# Designing a minibinder for mycobacterial adenylate kinase

The binder covers a largely positive surface on adenylate kinase from Mycobacteriaceae. In one part of the site, a helix ends at adjacent arginines and runs into a loop that offers exposed backbone, a serine and two threonines. Beside it lies another basic patch, where arginines and a lysine flank a tryptophan.

Target sequence: MVGLMVEDRILTLIGGPARVGKTTLARRWSTAQRVECLHLDHLLSALAEVATGDALSALRRAPSITTHGPAEWLAELRIRDEVLWKAANAYANSARNGLVMEGGLWPDWVANLHQPHVAIFIVDTADDAADRLVEMTRNDPQSWIAERRWSEAKIRKWATYNRIRSEDIAERAARHRYPVFDIARGISKVQDEAVHYLTKHSPVRS

Starting binder, 75 residues: MLVFKAEIKGYTIEAWQDEHGAYDVVGFDENGEYAESPKVIAVEFEVRIFLANDDNVTQEDYEKFVKEQIDKAGL

Predicted structure:
Amino acid sequence: MVGLMVEDRILTLIGGPARVGKTTLARRWSTAQRVECLHLDHLLSALAEVATGDALSALRRAPSITTHGPAEWLAELRIRDEVLWKAANAYANSARNGLVMEGGLWPDWVANLHQPHVAIFIVDTADDAADRLVEMTRNDPQSWIAERRWSEAKIRKWATYNRIRSEDIAERAARHRYPVFDIARGISKVQDEAVHYLTKHSPVRS
Amino acid sequence: MLVFKAEIKGYTIEAWQDEHGAYDVVGFDENGEYAESPKVIAVEFEVRIFLANDDNVTQEDYEKFVKEQIDKAGL
């Protein structure tokens, strides 16, 4: 191996559903690497301001657990996320000094990237996720769920769909040999393991 | 954030928008309780599609559409 010190700016992708600590991990890693951090939620907001026609319709379409079964719900998410992914991919191509990107990334699309990258996926399959969400909602009337006054049944259904999304991500990520970190084992432990993985599989920084 | 609200025939149909511009629609009965009936759910679904597909919806546009959907659902 050549002992060349190369300042490689690699694309790092941190995927997973909401509430699994992706944002915290992405900020921790991007700070340590001194590279830009892109939050796909922010890019989505920007796109929604300028998009028109079918693209805007897709970005505005939020799947409903009330009217969709899990397969249809995932399909609706995929439609929105595909428009987002096109923009995210273009953004990554122009961020030549390195980038950490976090959000609702689909492993199949990540696997098709032409540029060098490291990707990880954080999921939550904890058995008590529904109970924790109900309790959190009771204890925080300012939360977005409490403000909307969802029934306990709807809250529990949402937690179930979120688990189904976690399982879908985990299966697809594993198929492409991307590591999956499940916070059912503890969020702090997962954060440390993910950082260890990224350290091992990213170019050395001088 | 609550963006639109319509009260029609004792039902309250609220449209909430997240920071990305996507809508979540929730229905309540005359007692302010979350309404889970299939008819109200059908209204919620149609209102979500309307908001997702139309630019520059006003509160007046929202109320008109909600009323149309409530009537269509047979409420």

All structures and binding effects described here are computed, not measured. Each mutant is compared with the reference, the best design so far, which is initially the starting binder. Mutations always refer to the binder.

## F45K and I49D

In the binder's helix, Phe45 rests against target Thr67, while Ile49 has no lasting contact with the target. Replacing them with lysine and aspartate is predicted to stabilize the complex greatly.

Lys45 stays against Thr67, hydrogen-bonds to its backbone and forms a salt bridge with target Glu72. Asp49 pairs with target Arg61. The binder's third strand also engages: Tyr23 makes backbone hydrogen bonds with target Arg60 and Ala62, and Asp24 bonds to target Ser64. Complementary charges probably help seat the binder, though neither mutation can be credited separately. Both enter the reference.

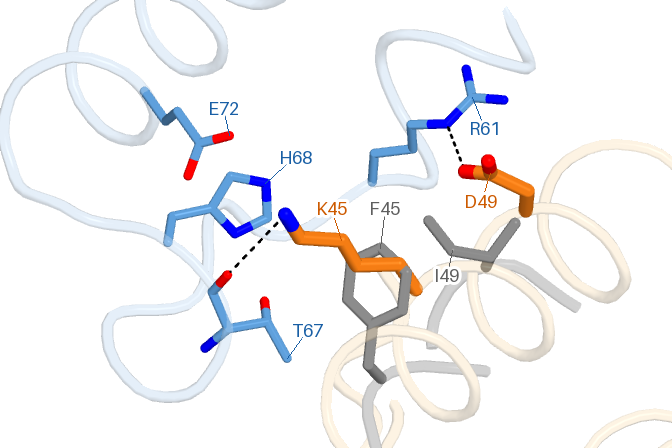
F45K and I49D near target Arg61, Thr67, His68 and Glu72, with old side chains gray, new ones orange and target residues blue. Throughout, dashed lines are the polar contacts of just the one model drawn; a bond that most other predictions lack is treated as absent in the text.

## E19D and N53E

Binder Glu19, in a loop, grazes target Ser45, and Asn53, in the helix, hydrogen-bonds to target Ser57. With aspartate at 19 and glutamate at 53, predicted binding is reduced.

Asp19 bonds to Ser45 through its backbone, and Glu53 keeps the Ser57 bond while adding a salt bridge to target Arg61. However, binder Glu44 and Lys45 lose contacts with target Thr67, and binder Arg48 no longer lies against Arg61. These losses may outweigh the new charge pair. The reference stands.

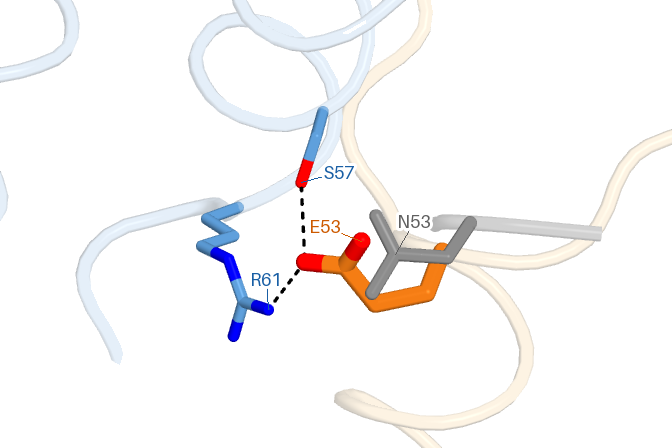
N53E beside target Ser57 and Arg61.

## D18S and L51A

Binder Asp18, on the second strand, and Leu51, in the helix, only brush target Arg148 and Arg60, respectively. Shortening them to serine and alanine is predicted to destabilize the complex severely.

The mutant cannot be placed reliably on the target, so no new contacts can be described. One or both original residues may support the binder's own shape, and both are retained.

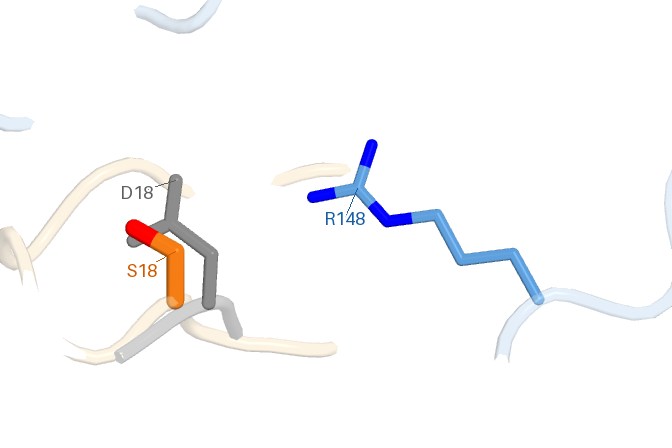
D18S with target Arg148.

## V26E

Val26, on the binder's third strand, just reaches target Thr66. Glutamate here improves predicted binding.

Glu26 lies against Thr66, hydrogen-bonds to it and to target Trp150, and forms salt bridges with target Arg148 and Lys154. A longer side chain with a polar tip apparently spans a gap that valine cannot. This mutant becomes the reference.

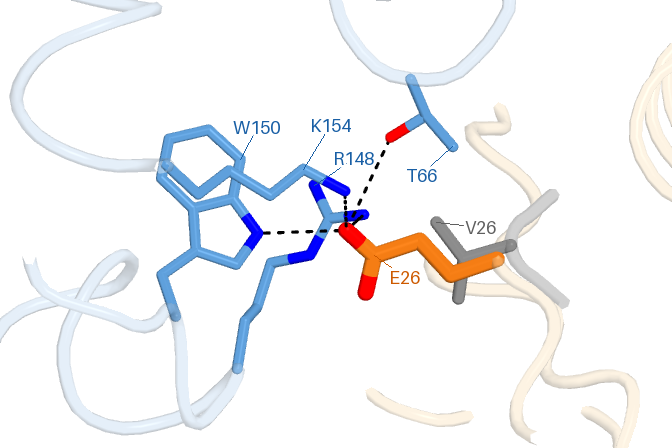
V26E among target Thr66, Arg148, Trp150 and Lys154.

## E19Y

Binder Glu19, still in marginal contact with target Ser45, is changed to tyrosine. The mutation is predicted to destabilize the complex and is not kept.

Tyr19 hydrogen-bonds to target Asp41, and binder Ala52 gains contact with target Arg60. These added contacts do not explain the decline.

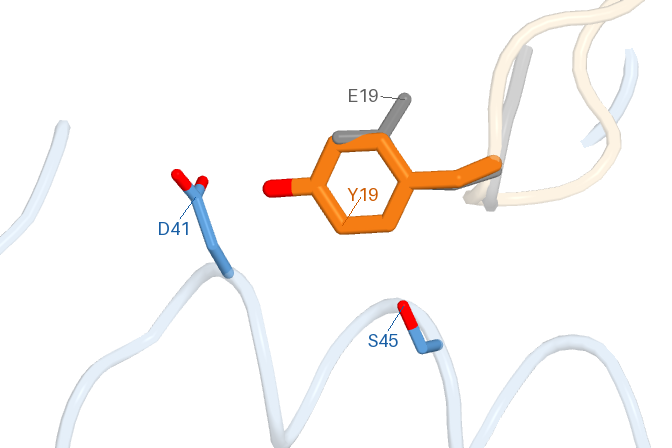
E19Y near target Asp41 and Ser45.

## E26Y

Tyrosine next replaces binder Glu26, which links target Thr66, Arg148, Trp150 and Lys154. Predicted binding is improved.

The ring lies against Arg148, and a hydrogen bond to Trp150 remains. Nearby, binder Phe28 settles against target Arg149, binder Tyr34 bonds to the Arg148 backbone, and binder Glu36 takes over the pairing with Lys154. Binder Asp24 loses its salt bridge to Arg148. Since glutamate and tyrosine both surpass valine, reach and hydrogen bonding seem to matter more here than negative charge. Tyr26 is carried forward.

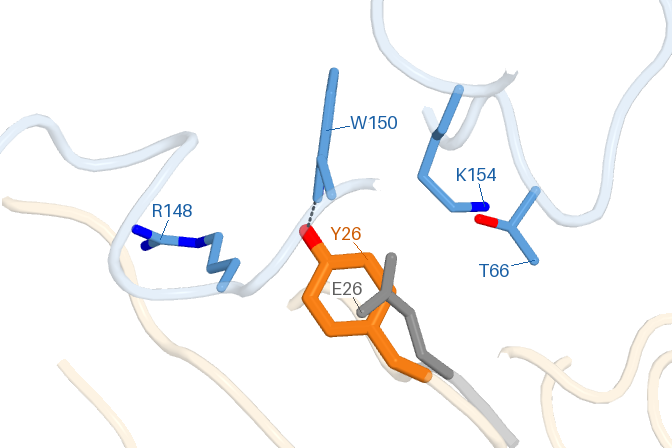
E26Y with target Thr66, Arg148, Trp150 and Lys154.

## L51Q

Leu51, in the binder's helix, makes only glancing contact with target Arg60. Substituting glutamine reduces predicted binding, so leucine stays.

Gln51 is equally peripheral, but binder Tyr26 loses its hydrogen bond to target Trp150. The effect is probably indirect: leucine may help hold the binder's helix against its sheet, which would also fit the result for D18S with L51A.

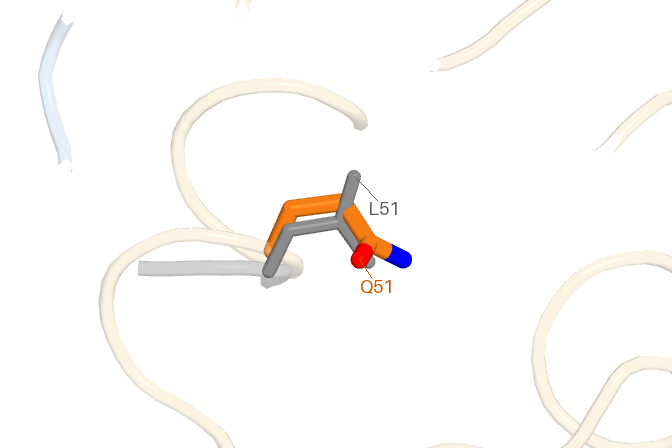
L51Q, with no target residue close enough to draw.

## Y34D

Binder Tyr34, in a loop, leans on target Trp150 and Lys154 and bonds to the backbone of target Arg148. With aspartate in its place, predicted binding is essentially unchanged.

Asp34 hydrogen-bonds to target Ser151 and pairs with Lys154, while binder Tyr26 shifts its hydrogen bond from Trp150 to Arg148. Polar contacts appear to compensate for the missing ring. The reference keeps Tyr34.

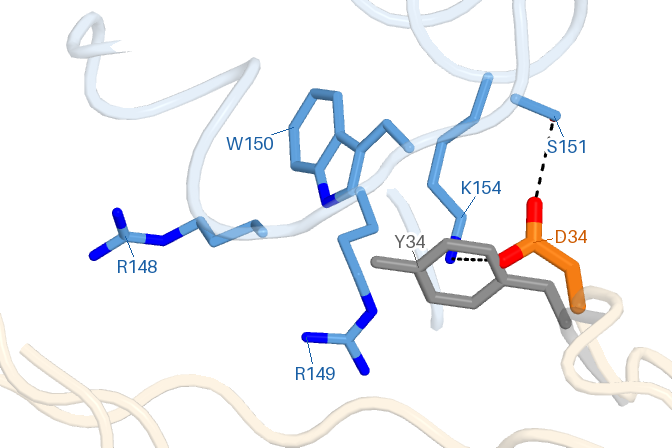
Y34D beside target Arg148, Trp150, Ser151 and Lys154.

## D18F

Binder Asp18, at the fringe of target Ala62 and Arg148, becomes phenylalanine. Predicted binding falls sharply.

The ring presses against Ala62, Arg148 and target Trp144, but binder His20 loses its hold on target Asp41 and Ser45. Added bulk may displace the His20 loop. The serine-containing mutant also fares poorly, so aspartate could have a structural role beyond being small. It remains in the reference.

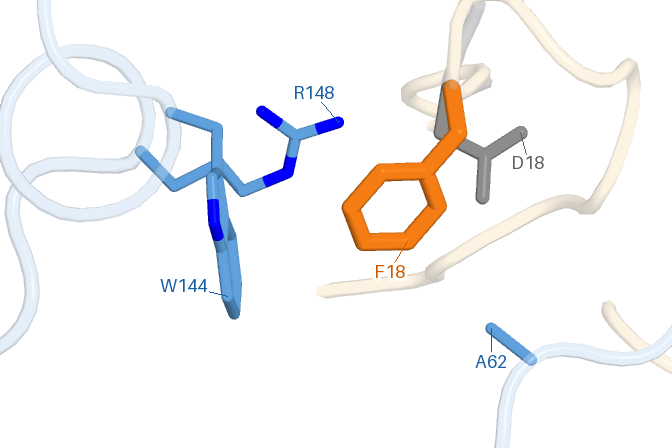
D18F among target Ala62, Trp144 and Arg148.

## D54T

Asp54 follows the binder's helix and has little contact with target Arg60. Threonine at this position is predicted to stabilize the complex.

Thr54 is just as loosely associated with Arg60, and the contacts offer no explanation for the gain. The mutation joins the reference.

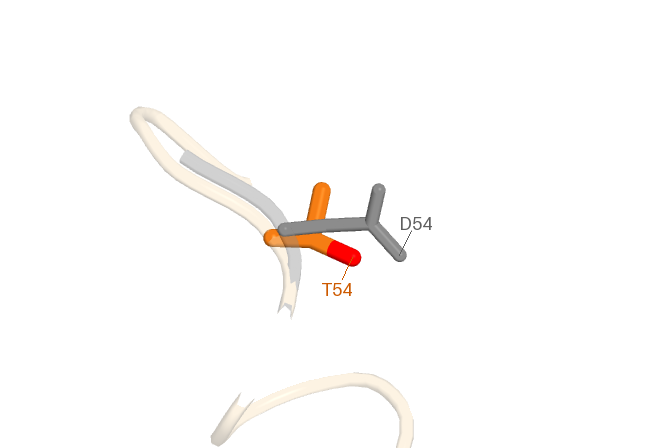
D54T, with no target residue near enough to show.

## G21Y and D49E

Binder Gly21, on the third strand, skims target Arg60, and binder Asp49 pairs with target Arg61. Enlarging them to tyrosine and glutamate greatly reduces predicted binding.

Glu49 preserves the salt bridge, and Tyr21 meets target Ser45 and Ala48. Yet hydrogen bonds from binder His20, Tyr23 and Asp24 to target Ser45, Ala62 and Ser64, respectively, disappear. The ring plausibly wedges the strand away, although its effect is not isolated. Neither mutation is adopted.

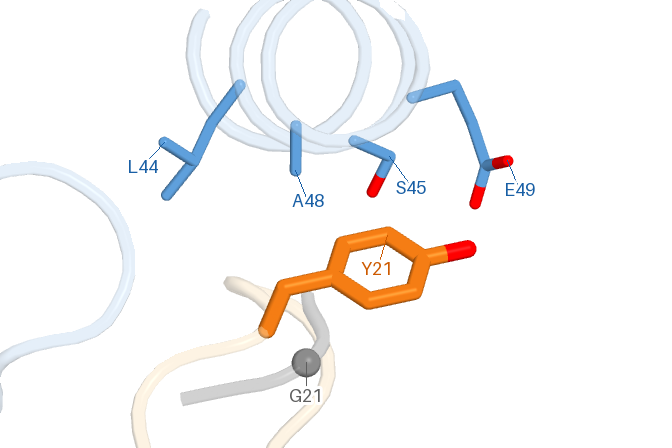
G21Y near target Leu44, Ser45, Ala48 and Glu49.

## Y23Q

Binder Tyr23 pairs its backbone with those of target Arg60 and Ala62 and also rests on Arg60. A change to glutamine is predicted to destabilize the complex strongly.

No dependable bound arrangement emerges. Glutamine has the same backbone groups, which suggests that the aromatic side chain helps position the strand for pairing. Tyr23 is retained.

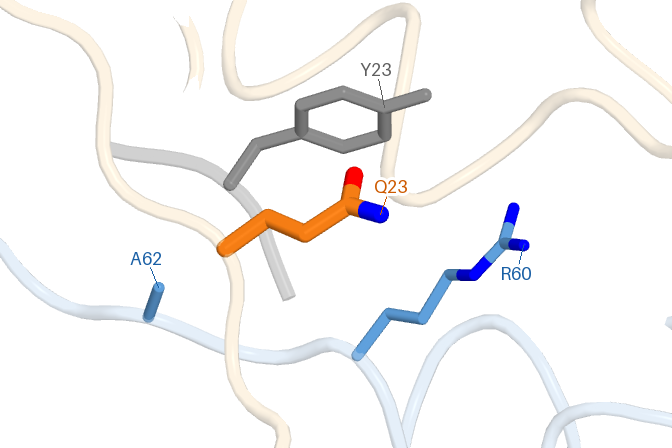
Y23Q with target Arg60 and Ala62.

## A52R

Ala52, in the binder's helix, sits against target Arg61 and bonds through its backbone to target Arg60. With arginine here, predicted binding is much reduced.

Arg52 reaches target Glu76 to form a salt bridge, but it also brings positive charge close to Arg61. Binder Tyr23 and Arg48 lose their hydrogen bonds to the backbone of target Ala62. Crowding and repulsion likely disturb this loop, and the reference keeps alanine.

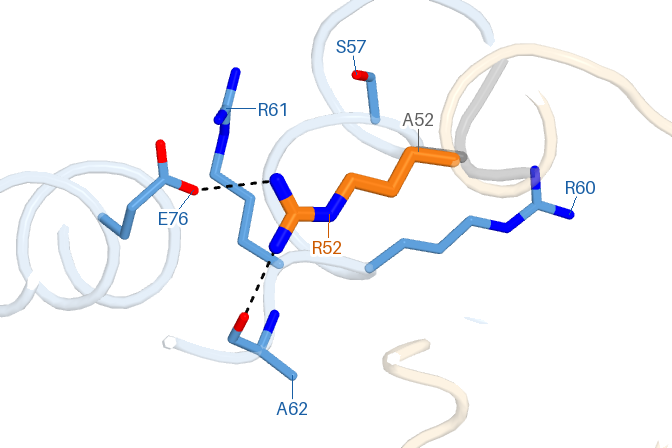
A52R among target Arg60, Arg61, Ala62 and Glu76.

## E44L

Glu44, also in the binder's helix, makes faint contact with target Thr66 and Thr67. Exchanging it for leucine improves predicted binding.

Leu44 nestles against Thr67, while binder Glu36 and Ile41 gain contact with Thr66. Threonine carries a methyl group as well as a hydroxyl, so this patch may suit a nonpolar neighbor better than a carboxylate. The mutant becomes the reference.

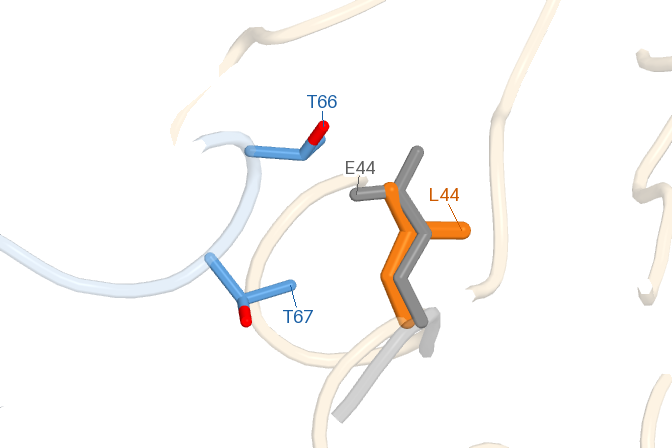
E44L beside target Thr66 and Thr67.

## A22R and D24H

On the binder's third strand, Ala22 fits against target Arg60, Arg61 and Ala62, and Asp24 hydrogen-bonds to target Ser64. Introducing arginine and histidine is predicted to destabilize the complex markedly.

Arg22 approaches the like charge of target Arg80, and His24 bonds to target Arg148 instead of Ser64. Binder Tyr23 loses its bond to Ala62, as does binder Tyr26 to target Trp150. Either mutation could be unsettling the strand, and neither is kept.

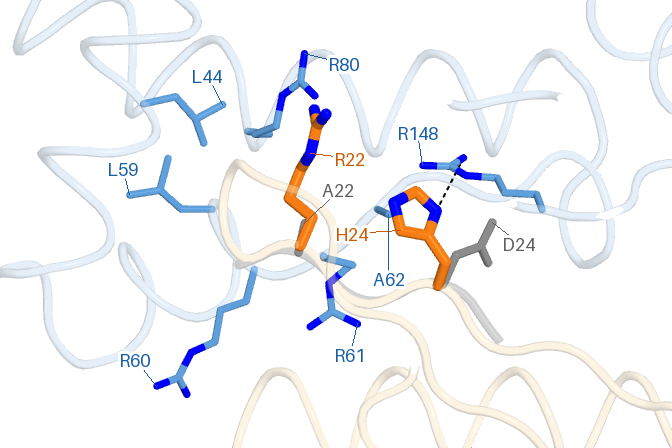
A22R and D24H near target Arg60, Arg61, Ala62, Arg80 and Arg148.

## A22G

Glycine removes the methyl group of binder Ala22, which lies against target Arg60, Arg61 and Ala62. Predicted binding stays about the same.

Gly22 touches that stretch only lightly, while the backbone of binder Glu19 gains a bond to target Ser45. The methyl group seems dispensable, but the reference is left as it is.

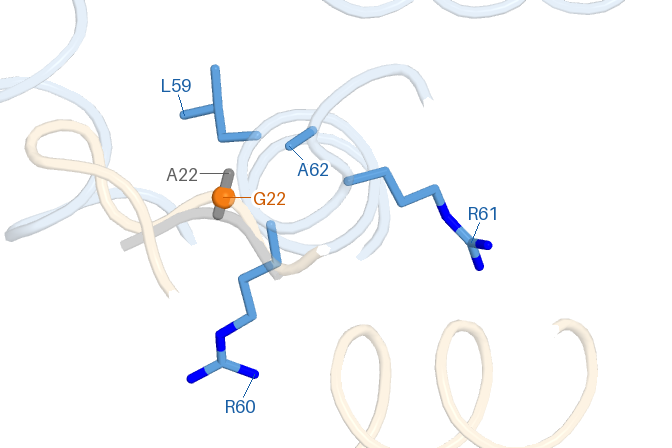
A22G alongside target Leu59, Arg60, Arg61 and Ala62.

## E14D

Glu14, on the binder's second strand, forms a salt bridge with target Arg149. Shortening it to aspartate makes no appreciable difference to predicted binding.

Asp14 has no persistent target partner, and binder Tyr26 and Phe28 lose packing against target Arg148 and Arg149. Binder Tyr34 moves its hydrogen bond from the Arg148 backbone to that of target Ser151. This region appears to tolerate rearrangement. Glu14 stays.

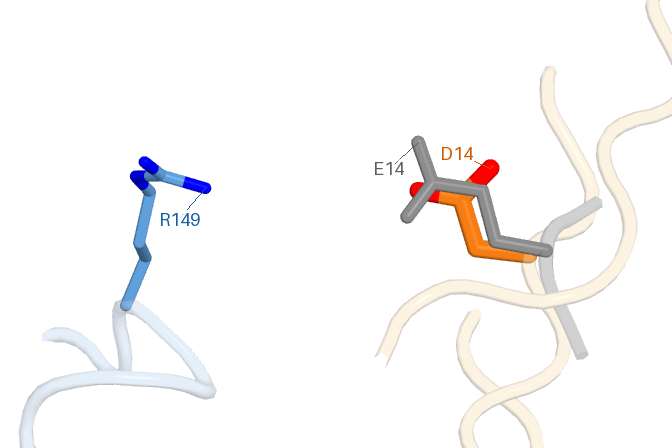
E14D with target Arg149.

## What the target favors

The best design overall combines V26Y, E44L, F45K, I49D and D54T, and its predicted binding is far better than that of the starting binder.

Final sequence: MLVFKAEIKGYTIEAWQDEHGAYDVYGFDENGEYAESPKVIAVLKEVRDFLANTDNVTQEDYEKFVKEQIDKAGL

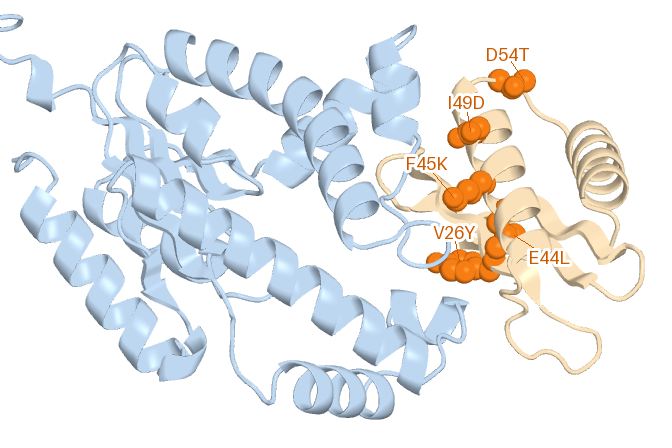
The final complex, with the target pale blue, the binder pale orange and side chains that differ from the start as orange spheres.

The predictions favor a binder strand paired with the backbone of target Arg60 and Ala62. Along that strand, they support tyrosine at 23, small residues at 21 and 22, and Asp24 facing target Ser64. Position 26 does best with a long hydrogen-bonding side chain, especially tyrosine, that reaches target Arg148 and Trp150.

On the binder's helix, the favored pattern is nonpolar Leu44 against target Thr67, Lys45 together with an aspartate at 49 that pairs with target Arg61, and a compact Ala52. Binder Asp18 and Leu51 appear worth preserving despite their sparse contacts, whereas positions 14 and 34 tolerate aspartate.

The predictions disfavor bulk near the binder's His20 loop and added positive charge beside the target's arginines. In these models, a new side-chain contact does not make up for disrupting the backbone pairing with target Ala62.